# Fitting a minibinder to the loops of UreE

An arginine in a surface loop of the urease accessory protein UreE stands out in this site, because the starting minibinder meets both its charged side chain and its backbone. Nearby lie a short strand and a histidine-rich tail. All the structures and binding outcomes here come from computation, and none has been measured.

Target, UreE from Alphaproteobacteria: MSAPRLIARHYHGHPHDESPRDCVVLDYDARFLRRKVLTCESGERLLVDLSHTTSLDHDGVLLLEGGGEIRVVAAPEPLLEVTADHLPRMAWHIGNRHTPCQIEASRLLIQRDHVIRAMLEQLGAQLREVEEPFTPEGGAYGHGRTHAHEHGHTNHHGQHHDHADHGHSHDHSHDQ

Starting binder, 75 residues: NKLEELKRVLRENSELFEKLEKEMEAREYVGMDPEKNPDFSLEEFLFAVRKFAKESPIFRKMYEILKKRGFKFPQ

The predicted pose of the binder on its target:
């Protein structure tokens, strides 16, 4: 593997220039990183070395040392398209499981997961396999990535020892 | 803190971690040994372990060990 010729130490969520020097095409899972070598569409090797782990958005930019920007482009990837008579209810269930979800006026998109698929079908949703770029909703105020909840996992630990889940503290998950 | 706990887990499973580090390097991740890299990112490490557990027995084994120790994984 050749040493990277390009280095980016800063990320910005929107482009500054109309004409990026190059681009990287990355699916959703590949857009969460801090320090990694990427290969640009031109074949140039780019060291990404950010101050903290960052979720890179479609049309965000990596700022090159020496000037210029590398545009981040969301790659098409395997997804499930969700449609239903009561689509907001489906989105609520997906969100309750902390599953990344792209919300559109007439459909939702999620990464393929057979357990979530089965749950949504039981609730009356129709699901279709598609290959499209994935730009799910950000967390609260657009920060970071949510943590996975394993199927059947519970957030038990002193957590329901408070009355209405207000003022929660420690649980058996060995944190908090 | 979770970083110090991770270091302990990696020391306890040093042969597994050595193999995992080689696979991380082959995937062009940089600075994935918390003992050697003061600016090591716990989040990036945990994300990568979960991501590659789908395709690698080495990552799968590390993922299960860390999950059992109460680590949470970004998605």
């Amino acid at each position: 593997m050749s040493a990277p010729r390009l280095i980016a130490r800063h990320y910005h969520g929107h482009p500054h220039d109309e004409s990026p020097r190059d681009c990287v095409v990355l699916d959703y899972d590949a857009r969460f990183l801090r320090r990694k070598v990427l290969t640009c569409e031109s074949g140039e090797r780019l060291l990404v070395d950010l101050s903290h782990t960052t979720s890179l958005d479609h049309d965000g930019v990596l700022l090159l040392e020496g000037g210029g920007e590398i545009r981040v482009v969301a790659a098409p990837e395997p997804l499930l398209e969700v449609t239903a008579d009561h689509l907001p209810r489906m989105a609520w269930h997906i969100g309750n499981r902390h599953t990344p979800c792209q919300i559109e006026a007439s459909r939702l998109l999620i990464q393929r997961d057979h357990v979530i698929r089965a749950m949504l079908e039981q609730l009356g949703a129709q699901l279709r396999e598609v290959e499209e770029p994935f730009t799910p909703e950000g967390g609260a105020y657009g920060h970071g990535r949510t943590h996975a909840h394993e199927h059947g996992h519970t957030n038990h630990h002193g957590q329901h020892h408070d009355h209405a889940d207000h003022g929660h503290s420690h649980d058996h998950s060995h944190d908090q | 803190n979770k970083l110090e706990e991770l270091k302990r887990v990696l020391r306890e499973n040093s042969e597994l971690f050595e193999k995992l580090e080689k696979e991380m390097e082959a995937r062009e991740y940089v600075g994935m040994d918390p003992e050697k890299n003061p600016d090591f990112s716990l989040e990036e490490f945990l994300f990568a372990v979960r991501k590659f557990a789908k395709e690698s027995p080495i990552f799968r084994k590390m993922y299960e060990i860390l999950k059992k120790r109460g680590f949470k994984f970004p998605q």

That arginine is target Arg34, which forms a salt bridge with binder Asp39 and a backbone hydrogen bond with binder Glu44. Each round edits the best binder so far, called the reference, and is compared with it.

## The strand-facing loop and the binder's tail

Round 1. What happens when binder loop residues Glu28 and Gly31 become Trp and Tyr?

Prediction: The pair underperforms in silico by a wide margin, and no reliable pose emerges. Glu28 lies against target Met1 and Val37, shares a backbone hydrogen bond with Val37 and forms a salt bridge with Arg45. Gly31 only grazes target Arg35. Lost charge or added bulk could be responsible.

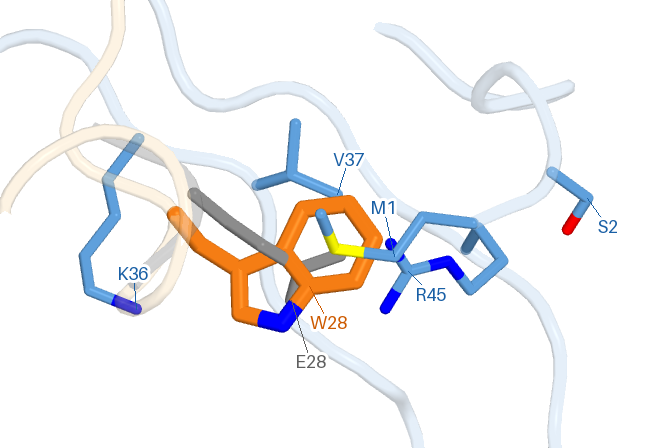
Glu28 to Trp, laid onto the earlier pose near target Met1, Val37 and Arg45, with the old side chain gray, the new one orange and target residues blue. Only one of the repeated predictions is pictured each time, with dashes for its possible hydrogen bonds; the text follows the consensus of the predictions, so the two can differ.

Round 2. How does Pro74 to Gln, in the binder's C-terminal tail, fare?

Prediction: It is computed to be strongly unfavorable, with the binder's placement uncertain. Pro74 rests against target Phe32 and His147. Proline stiffens the backbone and offers a nonpolar ring to aromatic neighbors, which flexible, polar glutamine probably cannot match.

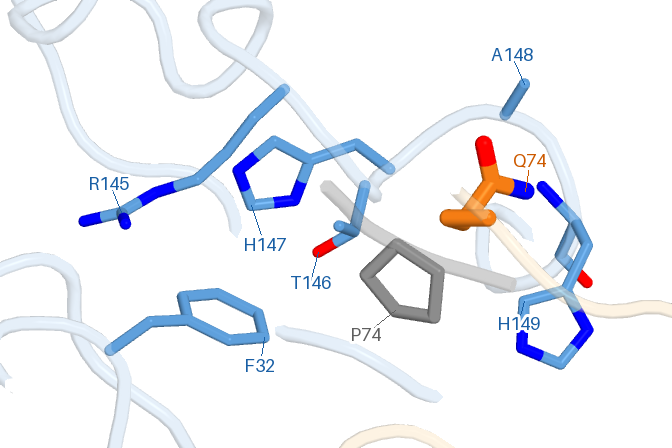
Pro74 to Gln near target Phe32 and His147.

Round 3. What follows from Glu28 to Gly together with Tyr29 to Phe in the binder's loop?

Prediction: This variant underperforms badly in silico and finds no dependable pose. Glycine removes the charge that pairs with target Arg45, while phenylalanine removes the hydroxyl from a residue that leans on target Lys36. Either might matter.

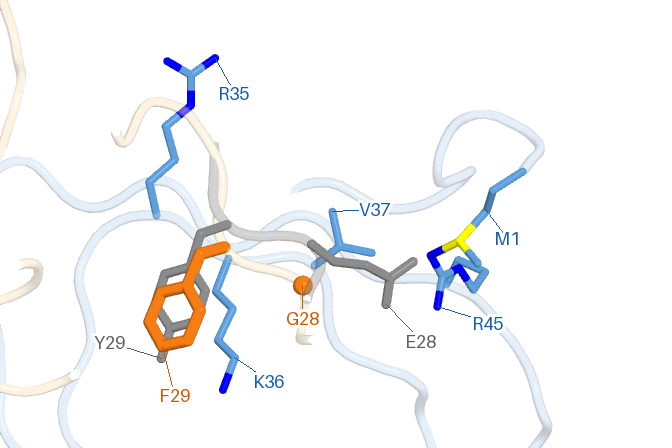
Glu28 to Gly and Tyr29 to Phe near target Lys36, Val37 and Arg45.

## The third helix and the strand-facing loop

Round 4. What does Phe52 to Tyr do in the binder's third helix?

Prediction: It outperforms the reference in silico, and Tyr52 is carried forward. Neither ring touches the target consistently, so contacts do not explain the gain. The added hydroxyl may act within the binder itself.

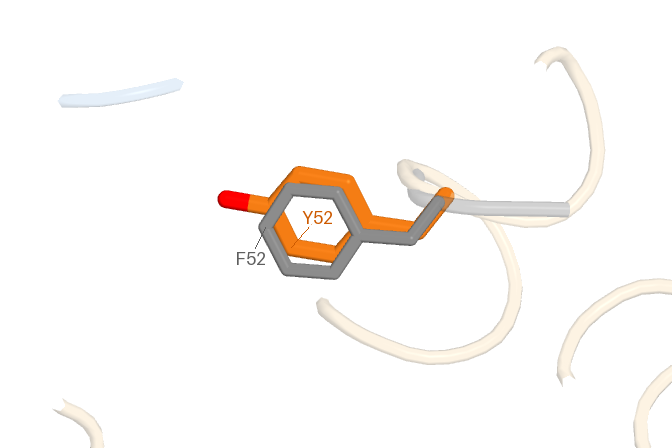
Phe52 to Tyr, with no target residue close enough to draw.

Round 5. With Tyr52 in place, how do binder edits Glu28 to Gly and Tyr29 to Phe fare?

Prediction: They are again computed to be highly unfavorable, and the pose is unresolved. Tyr52 apparently cannot make up for altering the side chains that face target Arg45 and Lys36.

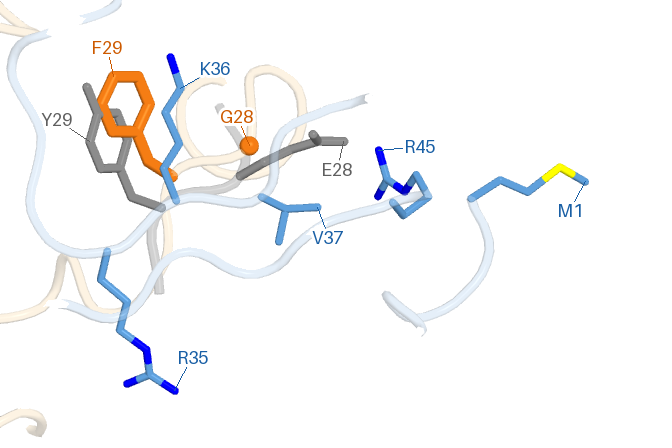
Glu28 to Gly and Tyr29 to Phe beside target Met1, Lys36 and Arg45.

Round 6. What if binder Glu28 to Gly is paired with Phe47 to Ile, in the third helix?

Prediction: The combination underperforms severely in silico, without a trustworthy pose. Phe47 normally sits against target Asp29 and Phe32. Its flat ring disappears along with Glu28's charge, so separate patches change at once.

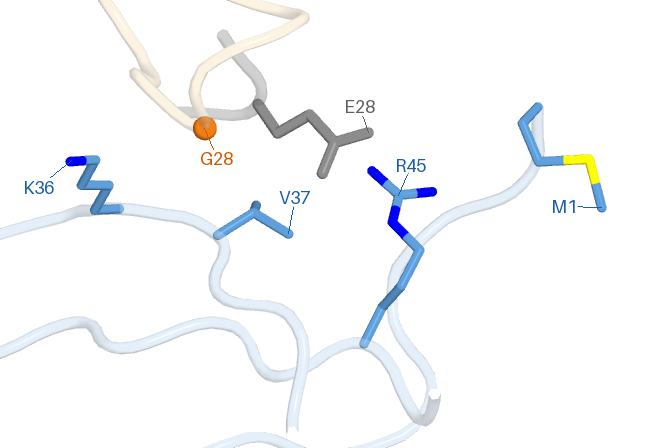
Glu28 to Gly near target Met1, Val37 and Arg45.

Round 7. And how does binder Glu28 to Trp do alongside Lys54 to Asp, in the third helix?

Prediction: The result is computed to be very unfavorable, with no settled placement. Tryptophan cannot form the salt bridge to target Arg45. Lys54 only brushes target Asp29 in the reference, but an aspartate there could repel it.

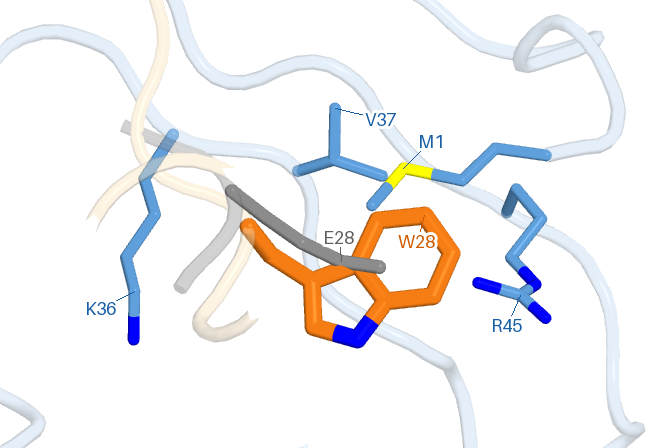
Glu28 to Trp near target Met1, Val37 and Arg45.

## Around target Phe32, Thr53 and the histidine-rich tail

Round 8. How does binder Pro74 to Gln behave now that Tyr52 is present?

Prediction: It greatly underperforms in silico. The pose shifts, and Gln74 trades target Phe32 and His147 for Arg145 and Thr146, hydrogen bonding to the Arg145 backbone. Binder Gln75 loses its bond to the backbone of target His98, and binder Glu43 leaves target Phe32. The new bond seems poor compensation.

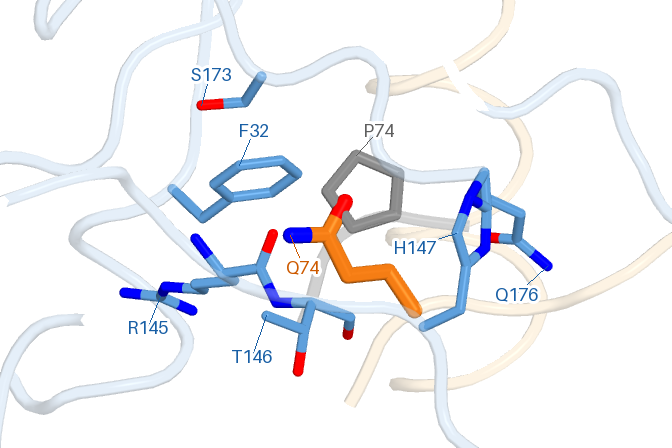
Pro74 to Gln near target Phe32, Arg145, Thr146 and His147.

Round 9. What does binder Phe47 to Ile do alone?

Prediction: The edit is computed to be sharply unfavorable and leaves the pose in doubt. Isoleucine is also hydrophobic, but shorter and branched, which suggests that a broad aromatic face better suits target Asp29 and Phe32.

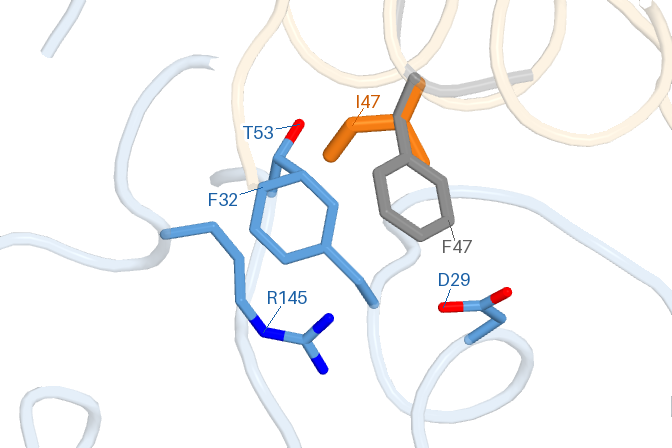
Phe47 to Ile, laid onto the earlier pose near target Asp29 and Phe32.

Round 10. What comes of Ser41 to Gln, in the loop before the binder's third helix, with Gln75 to Met at its C-terminus?

Prediction: The pair outperforms the reference in silico, and both edits are kept. Like serine, Gln41 touches target Arg34 and hydrogen bonds to Thr53, but the longer side chain also reaches His52 and bonds to the backbones of Ser51 and Thr53.

Met75 gives up hydrogen bonds to target Thr146 and the His98 backbone, but keeps its backbone-to-backbone bond with Thr146. It now nestles against that residue as well as target Pro100, His147 and Ala148. Polar reach and nonpolar packing are both plausible benefits, and neither edit can take sole credit.

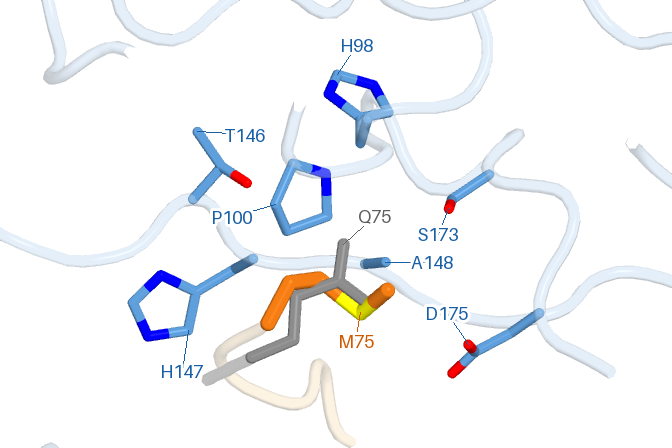
Gln75 to Met near target Pro100, Thr146, His147 and Ala148.

Round 11. What happens with binder Tyr29 to Phe and Met75 back to Gln?

Prediction: Together they are computed to be markedly unfavorable. Phe29 still touches target Lys36, while Gln75 retains target Pro100, Thr146 and Ala148 but loses His147. That small change does not clearly account for so large a drop.

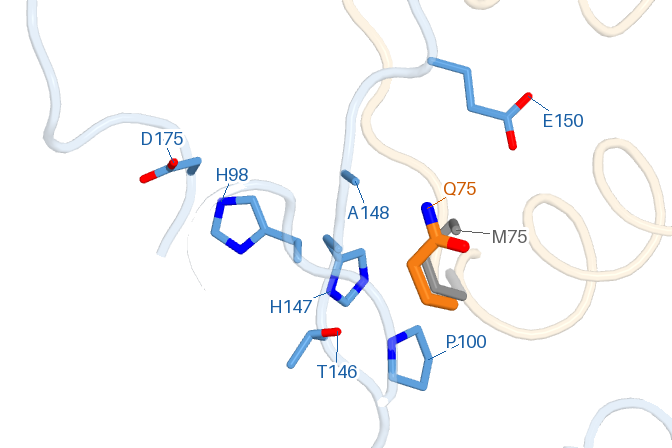
Met75 to Gln near target Pro100, Thr146, His147 and Ala148.

Round 12. What if binder Pro74 and Met75 both become Gln?

Prediction: This tail underperforms heavily in silico. The pose moves, and Gln74 keeps target Phe32 but not His147. Gln75 leaves the patch around target Pro100 and merely skims Arg97 and His98. Binder Phe73 also loses its backbone bond with target Ala148, suggesting that the tails slip out of register.

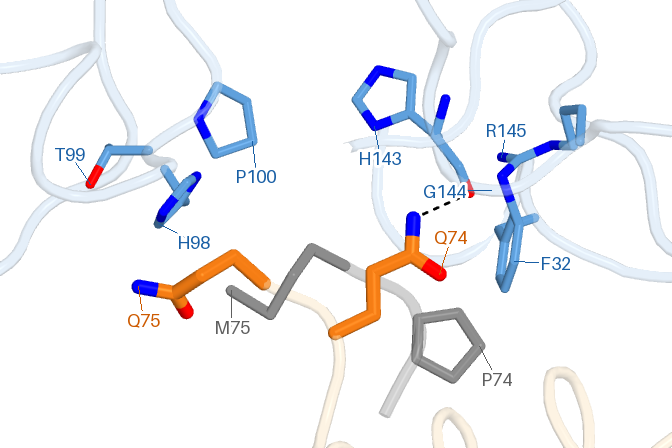
Pro74 to Gln and Met75 to Gln near target Phe32, His98 and Pro100.

## Across the strand, helix and tail contacts

Round 13. With Gln41 and Met75 present, how do binder edits Glu28 to Gly and Phe47 to Ile fare?

Prediction: The pair underperforms in silico. Gly28 keeps the backbone bond to target Val37 but loses the packing and the Arg45 salt bridge, and binder Arg27 lets go of target Lys36. Ile47 still touches target Asp29 and Phe32. New salt bridges, from binder Arg50 and Lys51 to target Asp29 and Asp27 respectively, may soften the loss.

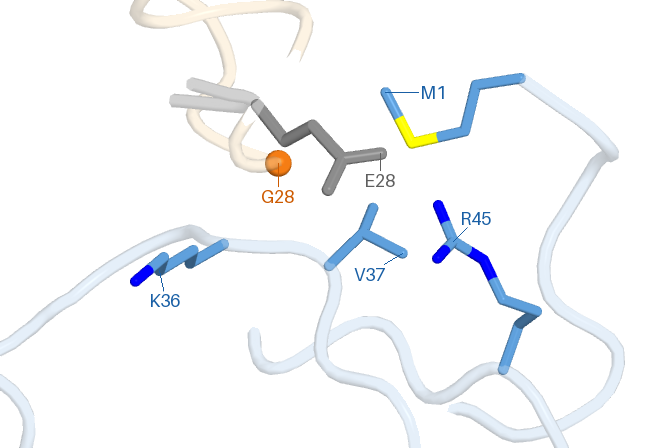
Glu28 to Gly near target Lys36, Val37 and Arg45.

Round 14. What about binder Glu28 to Gly by itself?

Prediction: It is computed to be deeply unfavorable. The pose shifts, Gly28 retains only its backbone bond with target Val37, and binder Arg27 again loses target Lys36. The glutamate side chain therefore appears to help hold this loop against the strand.

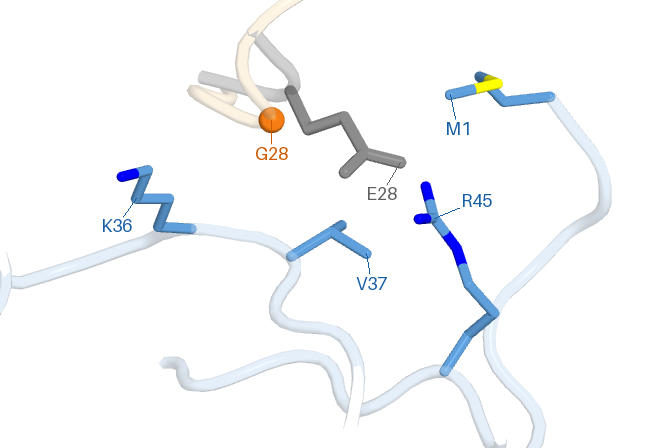
Glu28 to Gly beside target Met1, Val37 and Arg45.

Round 15. How does Ala48 to Glu, in the binder's third helix, combine with Pro74 to Gln?

Prediction: The variant underperforms the reference in silico. Ala48 has no lasting target contact, and Glu48 only just reaches target Phe32. Gln74 keeps Phe32 and bonds to the backbone of target Arg145, but loses His147. Binder Glu44 gains a salt bridge with target Arg34 while losing Leu33 and the Arg34 backbone, and binder Glu43 leaves target Thr53. The new polar contacts apparently do not repay the losses.

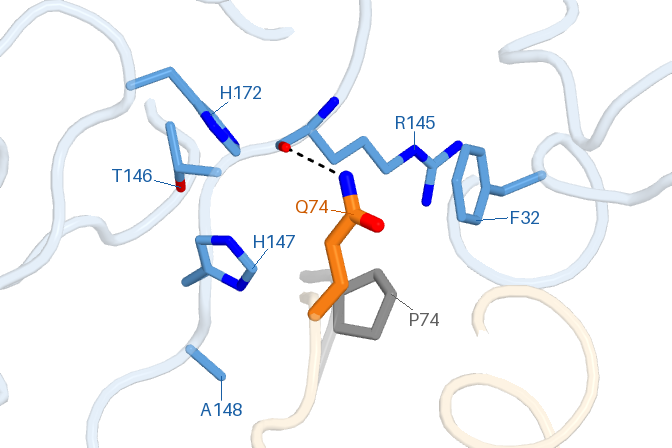
Pro74 to Gln near target Phe32, Arg145 and His147.

Round 16. What follows from binder Tyr29 to Phe with Arg60 to Lys, in the fourth helix?

Prediction: These conservative edits are computed to be strongly unfavorable. Phe29 still meets target Lys36, and position 60 makes no regular target contact either way, so contacts leave the drop unexplained.

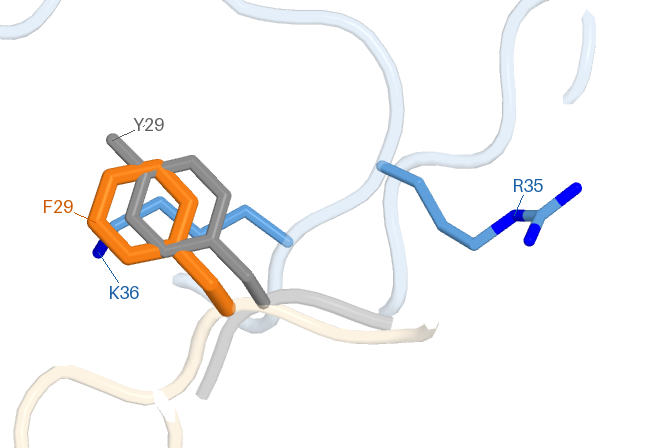
Tyr29 to Phe near target Arg35 and Lys36.

## What this target asks of a binder

The best design is the one from round 10, carrying Ser41 to Gln, Phe52 to Tyr and Gln75 to Met. It far outperforms the starting binder in silico, and its interface is modelled with confidence.

Best binder: NKLEELKRVLRENSELFEKLEKEMEAREYVGMDPEKNPDFQLEEFLFAVRKYAKESPIFRKMYEILKKRGFKFPM

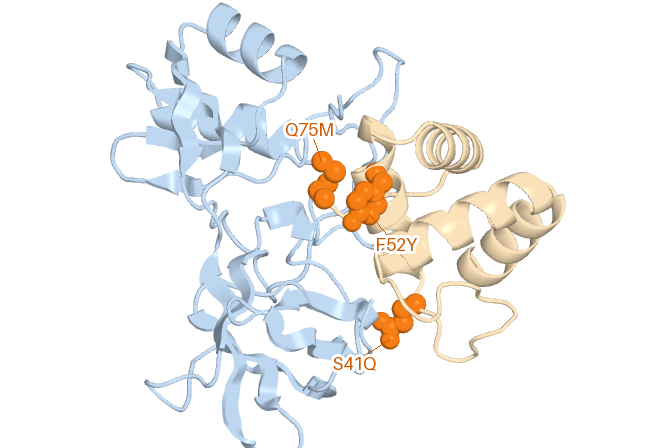
The whole final complex, with the target pale blue, the binder pale orange and the side chains that differ from the start as orange spheres.

Along the target's strand, the predictions favor binder Glu28 opposite Arg45, with backbone bonds from binder residues 27, 28 and 30. They lean toward Tyr29 as well, although Phe there is never tested alone. Acidic binder residues Asp39 and Glu44 hold target Arg34 and Arg35 in the model, but go untested.

Around target Phe32, the predictions favor an aromatic ring at binder position 47 and a rigid proline at 74. They favor, as a pair, a long polar Gln41 reaching target Ser51 to Thr53 and a nonpolar Met75 beside target Pro100 and His147. Binder Tyr52 is preferred for reasons the contacts do not reveal.

The predictions argue against stripping away binder Glu28's acidic side chain, shrinking Phe47 to Ile or replacing Pro74 with Gln, even when the edit brings a new hydrogen bond.